Design review of a nanobody against a Longimonas DUF1819 domain-containing protein

Target sequence: MPYRTTFAAGTLLHDEVRCVLRAAGSDGSLDDVSPEVLDINSAAGRERRFLEVKRRLQNVEQRIWADLLTLSPAEQRVVLYYVCMKTYALVRDIHMNAVLPAWRSIAQSLGAVDIQRVLDTQADNHPEIDDWSPETHDKIQQVVRRMLSDVGLLQGGQLQRIRLPYAFWARFARVGDVWFLEAMLLNKEERAAAINAARMSGNASVG

Starting nanobody, numbered sequentially along the chain like the target: DVQLQASGGGSVQAGGSLRLSCVASQNIDSFYEVGWYRQVPGSQRERVALIIEDIIDYAGSVEGRFTISRDNAKNSIYLQMNNLKPEDSAVYYCRAQRYDQYWGQGTQVTVSS

In silico complex, binder last:
């Protein structure tokens, strides 16, 4: 499956998602939400952004984001980054192959070159990467680093952890996405705590 | 593109034992979760036994009777089922998850009273 790069038009879309969810039904349904809830002047731009928000949210289980507005702003941004990684395989693969190794290094730093190295490596299985312009490569590097900064993983080129309650992290274990706990730089003991919290609150669902 | 092949099902009298096996087409130590689910016709698949990183998790109905294990060198996951009961009769599915989830084809276990 070829990589999609349409995420590059926006980052986490935090404000937009909040606007859409304020208008959503109590059950989290997006069916009756109008693009007019977005504070965007251009009608075409408003429609385009609304469709992107819906696409991202509908790509994951509703229980991940249905209660978003009750979460802290930091927790909200983590949920939205999870949604981006689930929607865009390129964002996920850059994270797992650049961010995780950089975190495990002594410097714990991340720059554009680390992302470009992943693009070069992934081109073996994703030949479309070699057809993208240098400007597209630069844009991908910039947007992914902006997402990492917005979610709180990157500051001034340095990687850092996001400290949140294990009850919050358990939501991702509950849907079976333990990989995301590692992606968010939880160590083995912290991931075990989140997994155990998920087991205490209910059974894992099946597809 | 990950393939899981389950085997070892069959018919057994209550109180008997069976050992299920699941062979993966890829190295199983790259998965965050591996394990077994089961399904009776007309019901949803239910959790039986999981290995989630280093945590082993059993359904209450099988704890003490079933043992999950894995052999990374053989890319295999096992379920040793002892003291089988008629209510354990089901199709048993192995499952593995990295970013996506993968399911085996299932193996039938039938326990006669």
């Amino acid at each position: 499956m070829p990589y999609r790069t349409t995420f590059a038009a926006g980052t986490l879309l935090h404000d937009e998602v909040r606007c859409v969810l304020r208008a959503a039904g109590s059950d989290g349904s997006l069916d009756d939400v109008s693009p007019e809830v977005l504070d965007i002047n251009s009608a075409a731009g408003r429609e385009r952004r609304f469709l992107e928000v819906k696409r991202r949210l509908q790509n994951v289980e509703q229980r991940i984001w249905a209660d978003l507005l009750t979460l802290s702003p930091a927790e909200q941004r983590v949920v939205l980054y999870y949604v981006c990684m689930k929607t865009y395989a390129l964002v996920r693969d850059i994270h797992m192959n650049a961010v995780l190794p950089a975190w495990r290094s002594i410097a714990q730093s991340l720059g554009a070159v680390d992302i470009q190295r992943v693009l070069d490596t992934q081109a073996d299985n994703h030949p479309e990467i070699d057809d993208w312009s240098p400007e597209t490569h630069d844009k991908i590097q910039q947007v992914v680093r902006r997402m990492l900064s917005d979610v709180g993983l990157l500051q001034g080129g340095q990687l850092q952890r996001i400290r949140l309650p294990y009850a919050f992290w358990a939501r991702f274990a509950r849907v079976g996405d333990v990989w995301f706990l590692e992606a968010m730089l939880l160590n083995k003991e912290e991931r075990a705590a989140a997994i155990n919290a998920a087991r205490m609150s209910g059974n894992a669902s099946v597809g | 593109d990950v393939q899981l092949q389950a085997s070892g099902g069959g018919s057994v009298q209550a109180g008997g034992s069976l050992r299920l096996s699941c062979v993966a087409s890829q190295n199983i130590d790259s998965f965050y979760e591996v394990g077994w689910y089961r399904q009776v016709p007309g019901s949803q698949r239910e959790r039986v036994a999981l290995i989630i990183e280093d945590i082993i998790d059993y359904a209450g109905s099988v704890e003490g009777r079933f043992t999950i294990s894995r052999d990374n060198a053989k890319n295999s996951i096992y379920l040793q089922m002892n003291n089988l009961k008629p209510e354990d009769s089901a199709v048993y599915y192995c499952r593995a998850q990295r970013y996506d989830q993968y399911w085996g084809q299932g193996t039938q276990v039938t326990v006669s009273s």

The site on this Longimonas DUF1819 protein was largely helical. It combined a hydrophobic patch (Met96, Val178, Trp179), the acids Asp177 and Glu182, a stretch where Lys188, Arg191 and Arg199 surrounded Ala192 and Ile195, and loop residues including Gly176 and Ser205 to Gly207. All structures and binding effects here were computed, not measured, and may be mistaken. Each step was compared with the reference, the best design up to that point. Swaps always refer to the nanobody.

The first step combined p.Tyr32Ile in CDR1 with p.Asp54Glu in CDR2, and it underperformed badly in silico. Ile32 still lay against the target's Val178 and Trp179 but lost tyrosine's packing and hydrogen bond with Glu182. Glu54 kept the salt bridge to the target's Lys188. New contacts, from the binder's Ile52 to Val178 and its Arg98 to Glu182, evidently did not compensate.

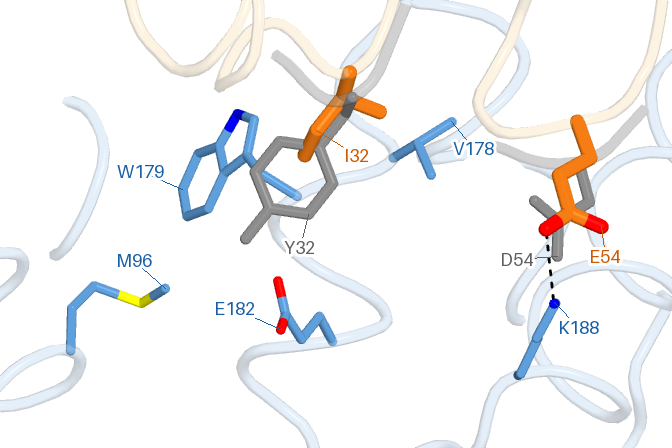
Swaps p.Tyr32Ile and p.Asp54Glu near the target's Trp179, Glu182 and Lys188, with old side chains gray, new ones orange and target residues blue. Each close-up shows one of several predicted models, with close polar atoms joined by dashes; the text follows the consensus of the predictions, so the two can differ.

Pairing p.Tyr32Leu with p.Tyr99Met in CDR3 was predicted to diminish binding. Leucine, which has no hydroxyl, also lost the target's Glu182, and the binder's Arg98 again bridged to that acid. Met99 retained tyrosine's neighbors on the target, Arg92, Met96 and Trp179, though a flexible chain may cover them less well than a ring. Either swap could have been responsible.

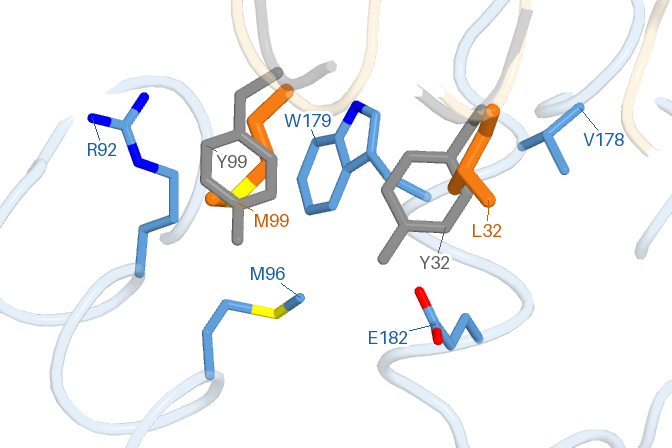
Swaps p.Tyr32Leu and p.Tyr99Met beside the target's Arg92, Met96, Trp179 and Glu182.

Next came p.Ile52Arg in CDR2 with p.Tyr99Phe, which were predicted to destabilize the complex severely. The variant could not be placed reliably, leaving no new contacts to read. Ile52 had rested on the target's Ile195, and a positive charge probably suited that nonpolar spot between arginines poorly. The cost of removing Tyr99's hydroxyl remained unknown.

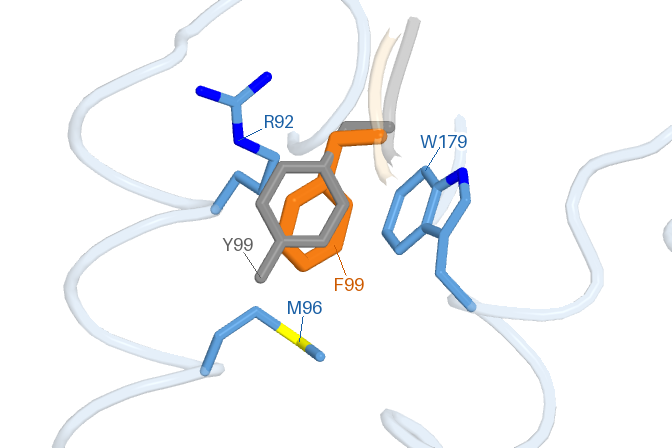
Swap p.Tyr99Phe, laid onto the earlier design's pose, with the target's Arg92, Met96 and Trp179.

On its own, p.Asp57Tyr in CDR2 sharply diminished predicted binding. Aspartate had packed against the target's Arg199 and formed a salt bridge with it. The bulky, neutral tyrosine only grazed Asn196 and Arg199, and the nanobody shifted position, suggesting that the charge pair had helped anchor it.

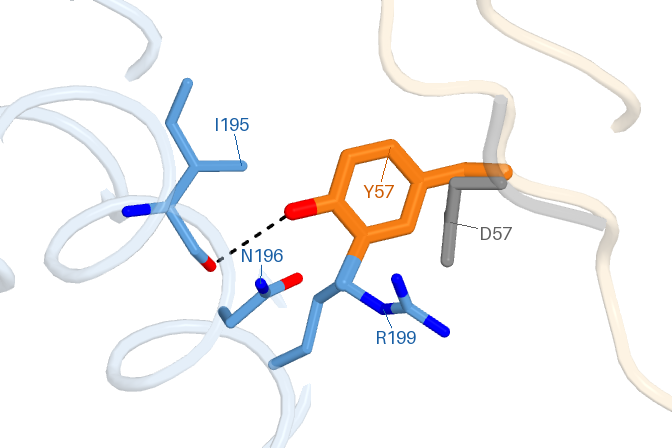
Swap p.Asp57Tyr near the target's Ile195, Asn196 and Arg199.

Tried alone, p.Asp54Glu left predicted binding about level. The longer acid gave up some packing on the target's Lys188 but preserved the salt bridge. This pointed to p.Tyr32Ile as the likely cause of the first step's loss.

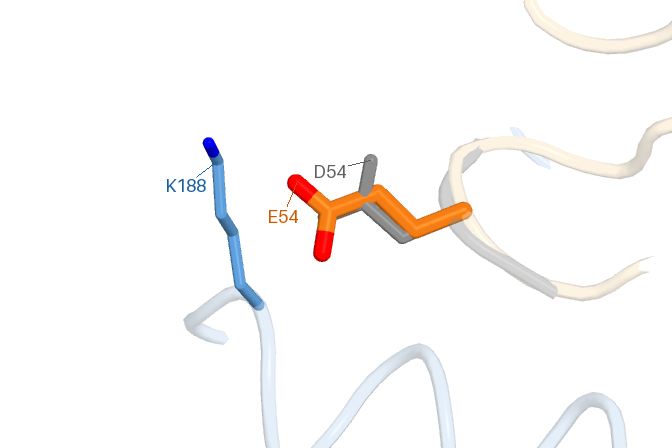
Swap p.Asp54Glu beside the target's Lys188.

A step joining p.Ile56Leu in CDR2 and p.Arg98Lys in CDR3 outperformed the reference in silico, and both swaps were carried forward. Ile56 had lacked a stable target contact, whereas Leu56 brushed Arg199. Arg98 had only skimmed the target's Trp179, while Lys98 made a backbone hydrogen bond to it. These small changes did not clearly explain the gain or assign it to either swap.

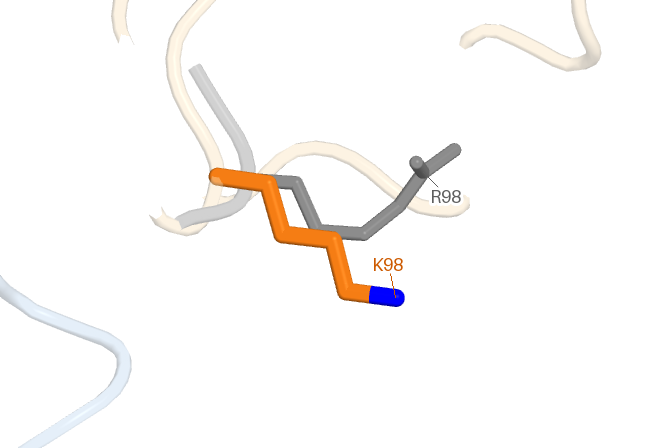
Swap p.Arg98Lys, with no target residue near enough to be drawn.

With p.Tyr32His and p.Tyr99Asp, the design fell far behind in silico. No trustworthy binding arrangement emerged. Both tyrosines had leaned on the target's Trp179, so a smaller polar ring and a short acid plausibly stripped that hydrophobic patch of its cover, although their effects could not be separated.

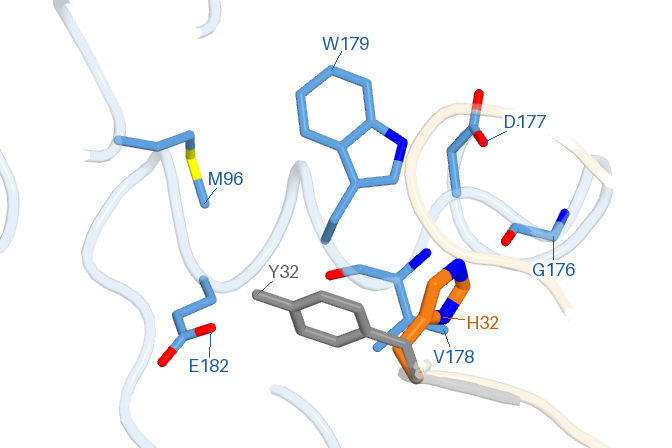
Swap p.Tyr32His, laid onto the earlier design's pose, near the target's Val178, Trp179 and Glu182.

Combining p.Asp54Glu with p.Gln97Lys in CDR3 was predicted to boost binding, and this design became the reference. Gln97 had hydrogen bonded to the target's Asp177 and the backbone of Gly176. Lys97 stayed against Gly176 and formed a salt bridge with Asp177, while Glu54 added packing to its bridge with Lys188. The binder's Gln101 also reached Gly207, and Lys98 lost its backbone bond. Since p.Asp54Glu had been neutral earlier, lysine was the likelier contributor.

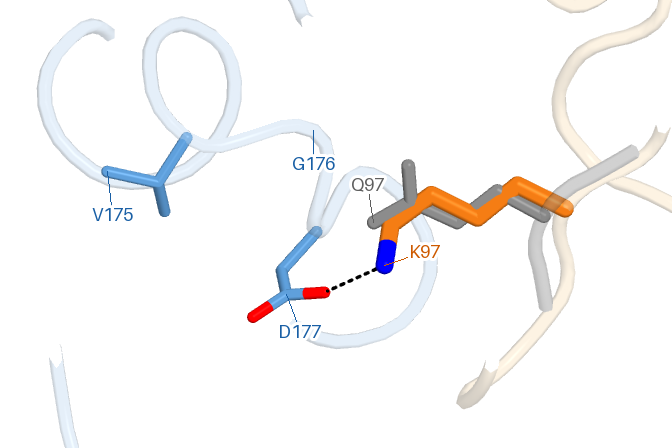
Swap p.Gln97Lys beside the target's Val175, Gly176 and Asp177.

Shortening side chains through p.Ile52Val and p.Lys97Ala was predicted to destabilize the complex greatly. Val52 still met the target's Ile195, but Ala97 lost Asp177 and scarcely reached Gly176. The binder's Ile55 and Gln101 also came away from Arg199 and Gly207, respectively, though its Arg95 gained Val206. Losing the polar link to Asp177 was a plausible cause, but valine may have shared the blame.

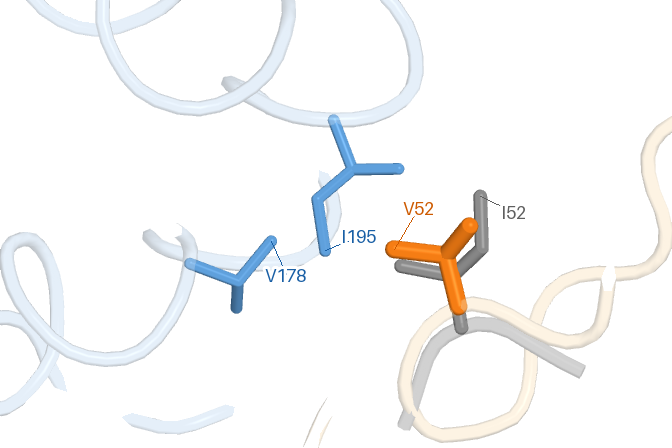
Swap p.Ile52Val near the target's Val178 and Ile195.

The single swap p.Glu33Ile in CDR1 was predicted to stabilize the complex and was kept in the reference. Glutamate had hydrogen bonded to the target's Ser205, whereas isoleucine packed against Gly176 and Val178. Nonpolar cover probably suited this spot better than an acid close to Asp177. The binder's Ile52 also gained Val206, and its Arg95 hydrogen bonded to the backbone of Gly207, which Gln101 had left. Lys97 now sat near the target's like-charged Lys86, a possible drawback.

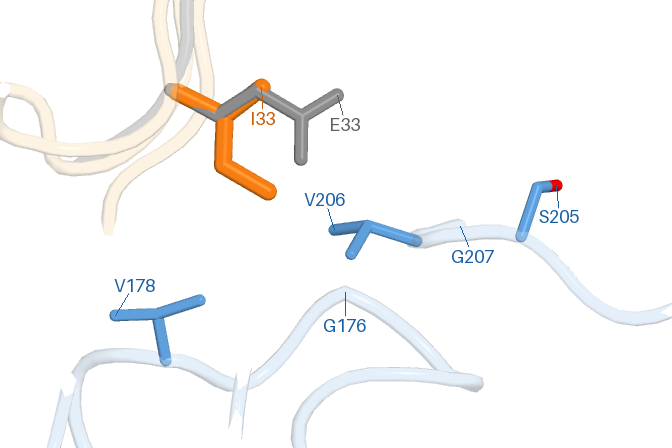
Swap p.Glu33Ile among the target's Gly176, Val178, Ser205, Val206 and Gly207.

Restoring starting residues with p.Glu54Asp and p.Lys98Arg made little difference in silico, and the reference stood. Asp54 packed less but still bridged to the target's Lys188, again suggesting that charge mattered more than length. Either base at position 98 only skimmed the target's Trp179.

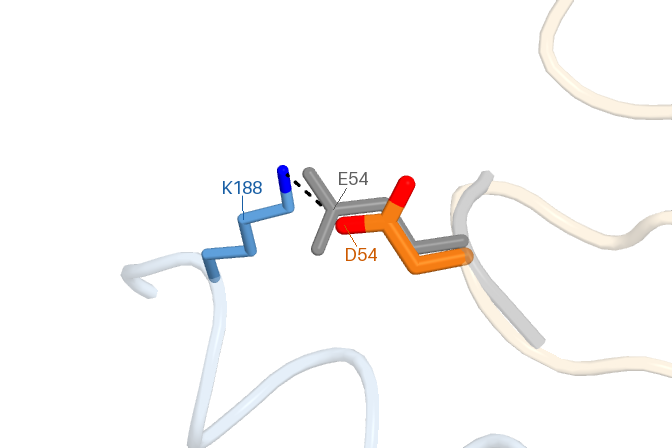
Swap p.Glu54Asp beside the target's Lys188.

By itself, p.Lys98Arg also left predicted binding essentially unchanged. Contact with the target's Trp179 stayed marginal. This hinted that Leu56 had contributed to the earlier paired gain, although it was never tested alone.

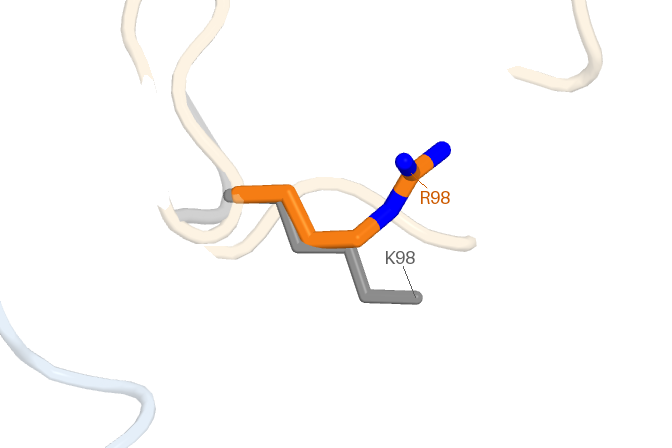
Swap p.Lys98Arg, with no target residue within drawing range.

Introducing p.Ile55Trp in CDR2 with p.Lys97His was predicted to diminish binding. Ile55 had covered the target's Ala192, Ile195 and Arg199, and the larger tryptophan lost Ile195. His97 traded the salt bridge for hydrogen bonds to Asp177 and the Gly176 backbone. The binder's Asp57 also lost its packing on Arg199, and Arg95 its bond to Gly207.

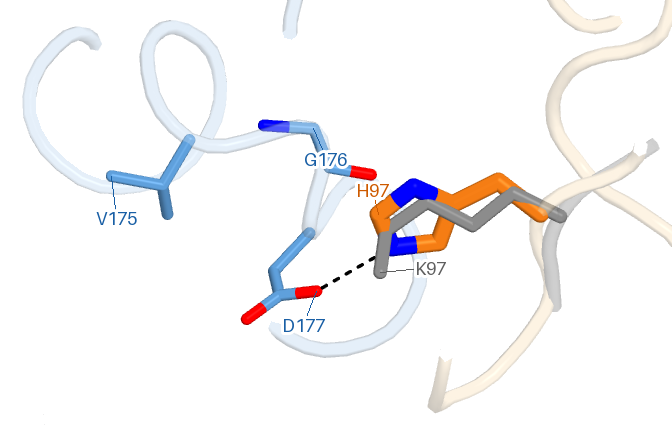
Swap p.Lys97His near the target's Val175, Gly176 and Asp177.

When p.Lys97His was paired with p.Ser30Ile in CDR1, the design performed on a par with the reference in silico and was not adopted. Neither residue at position 30 engaged the target consistently. His97 made the same hydrogen bonds as before and avoided lysine's proximity to the target's Lys86, perhaps offsetting the missing salt bridge. Tryptophan therefore looked like the main liability in the preceding step.

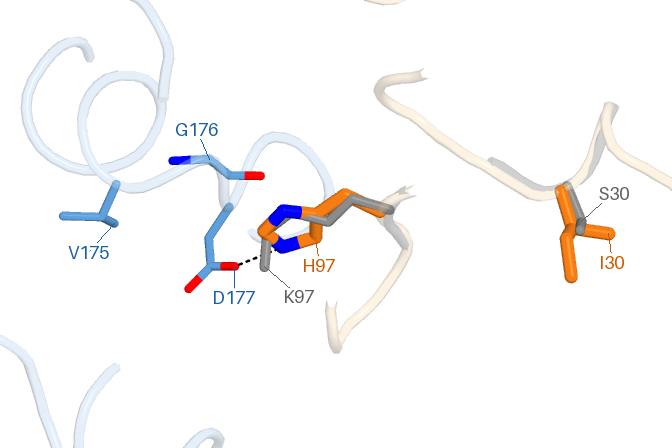
Swaps p.Lys97His and p.Ser30Ile, with the target's Val175, Gly176 and Asp177.

The swap p.Ile55Lys underperformed in silico. Lysine gave up the target's Ile195 and Arg199 and made only glancing contact with Ala192. Like tryptophan, it seemed to fit this nonpolar surface less well than isoleucine, and nearby target arginines may also have repelled it.

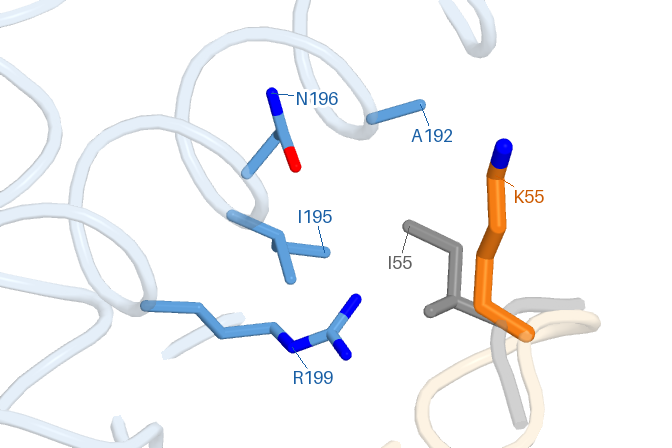
Swap p.Ile55Lys near the target's Ala192, Ile195, Asn196 and Arg199.

Together, p.Glu53Asp and p.Asp57Asn in CDR2 were predicted to destabilize the complex. The shorter Asp53 kept the target's Val178 and the salt bridge to Arg191 but no longer packed along that arginine. Neutral Asn57 lost the bridge to Arg199, and the binder's Ile55 lost Arg199 too. The result echoed p.Asp57Tyr, though the change at position 53 may have contributed.

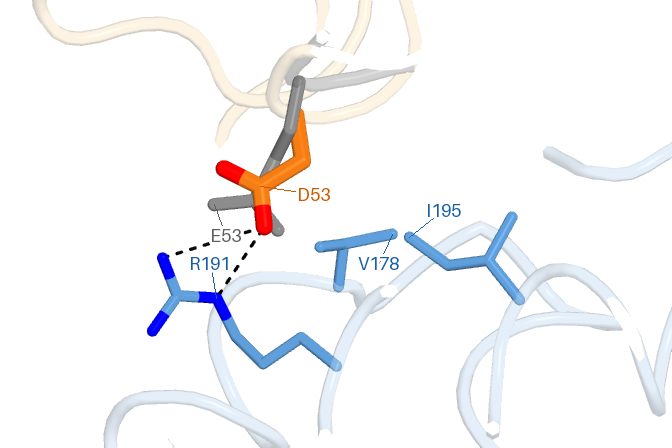
Swap p.Glu53Asp beside the target's Val178, Arg191 and Ile195.

The best design overall carried p.Glu33Ile, p.Asp54Glu, p.Ile56Leu, p.Gln97Lys and p.Arg98Lys. It far outperformed the starting nanobody in silico, and its interface was predicted with confidence.

Final sequence: DVQLQASGGGSVQAGGSLRLSCVASQNIDSFYIVGWYRQVPGSQRERVALIIEEILDYAGSVEGRFTISRDNAKNSIYLQMNNLKPEDSAVYYCRAKKYDQYWGQGTQVTVSS

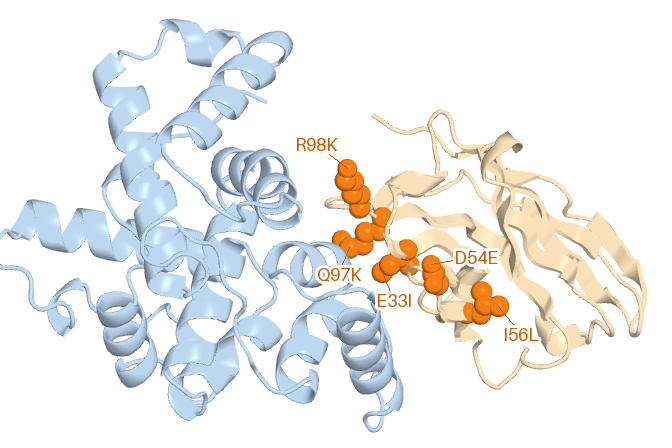
The final complex, with the target pale blue, the binder pale orange and side chains that differ from the start as orange spheres.

For this target, the predictions favored hydrophobic cover bordered by complementary charges. The binder's Tyr32 and Tyr99 covered the patch around the target's Trp179, with Tyr32 also hydrogen bonding to Glu182, although neither was swapped alone. Isoleucine was favored at position 33 against Gly176 and Val178, and at 52 and 55 against Ile195. Acids at 53, 54 and 57 answered the target's Arg191, Lys188 and Arg199, with either length acceptable at 54. Position 97 appeared to need a polar partner for Asp177, with lysine or histidine serving. Leu56 was worth retaining on indirect evidence, and position 98 accepted either lysine or arginine. The predictions argued against removing the acid at 57, putting positive charge at 52 or 55, enlarging 55 to tryptophan, trimming 52 and 97 together, or replacing Tyr32 with smaller side chains that lose Glu182.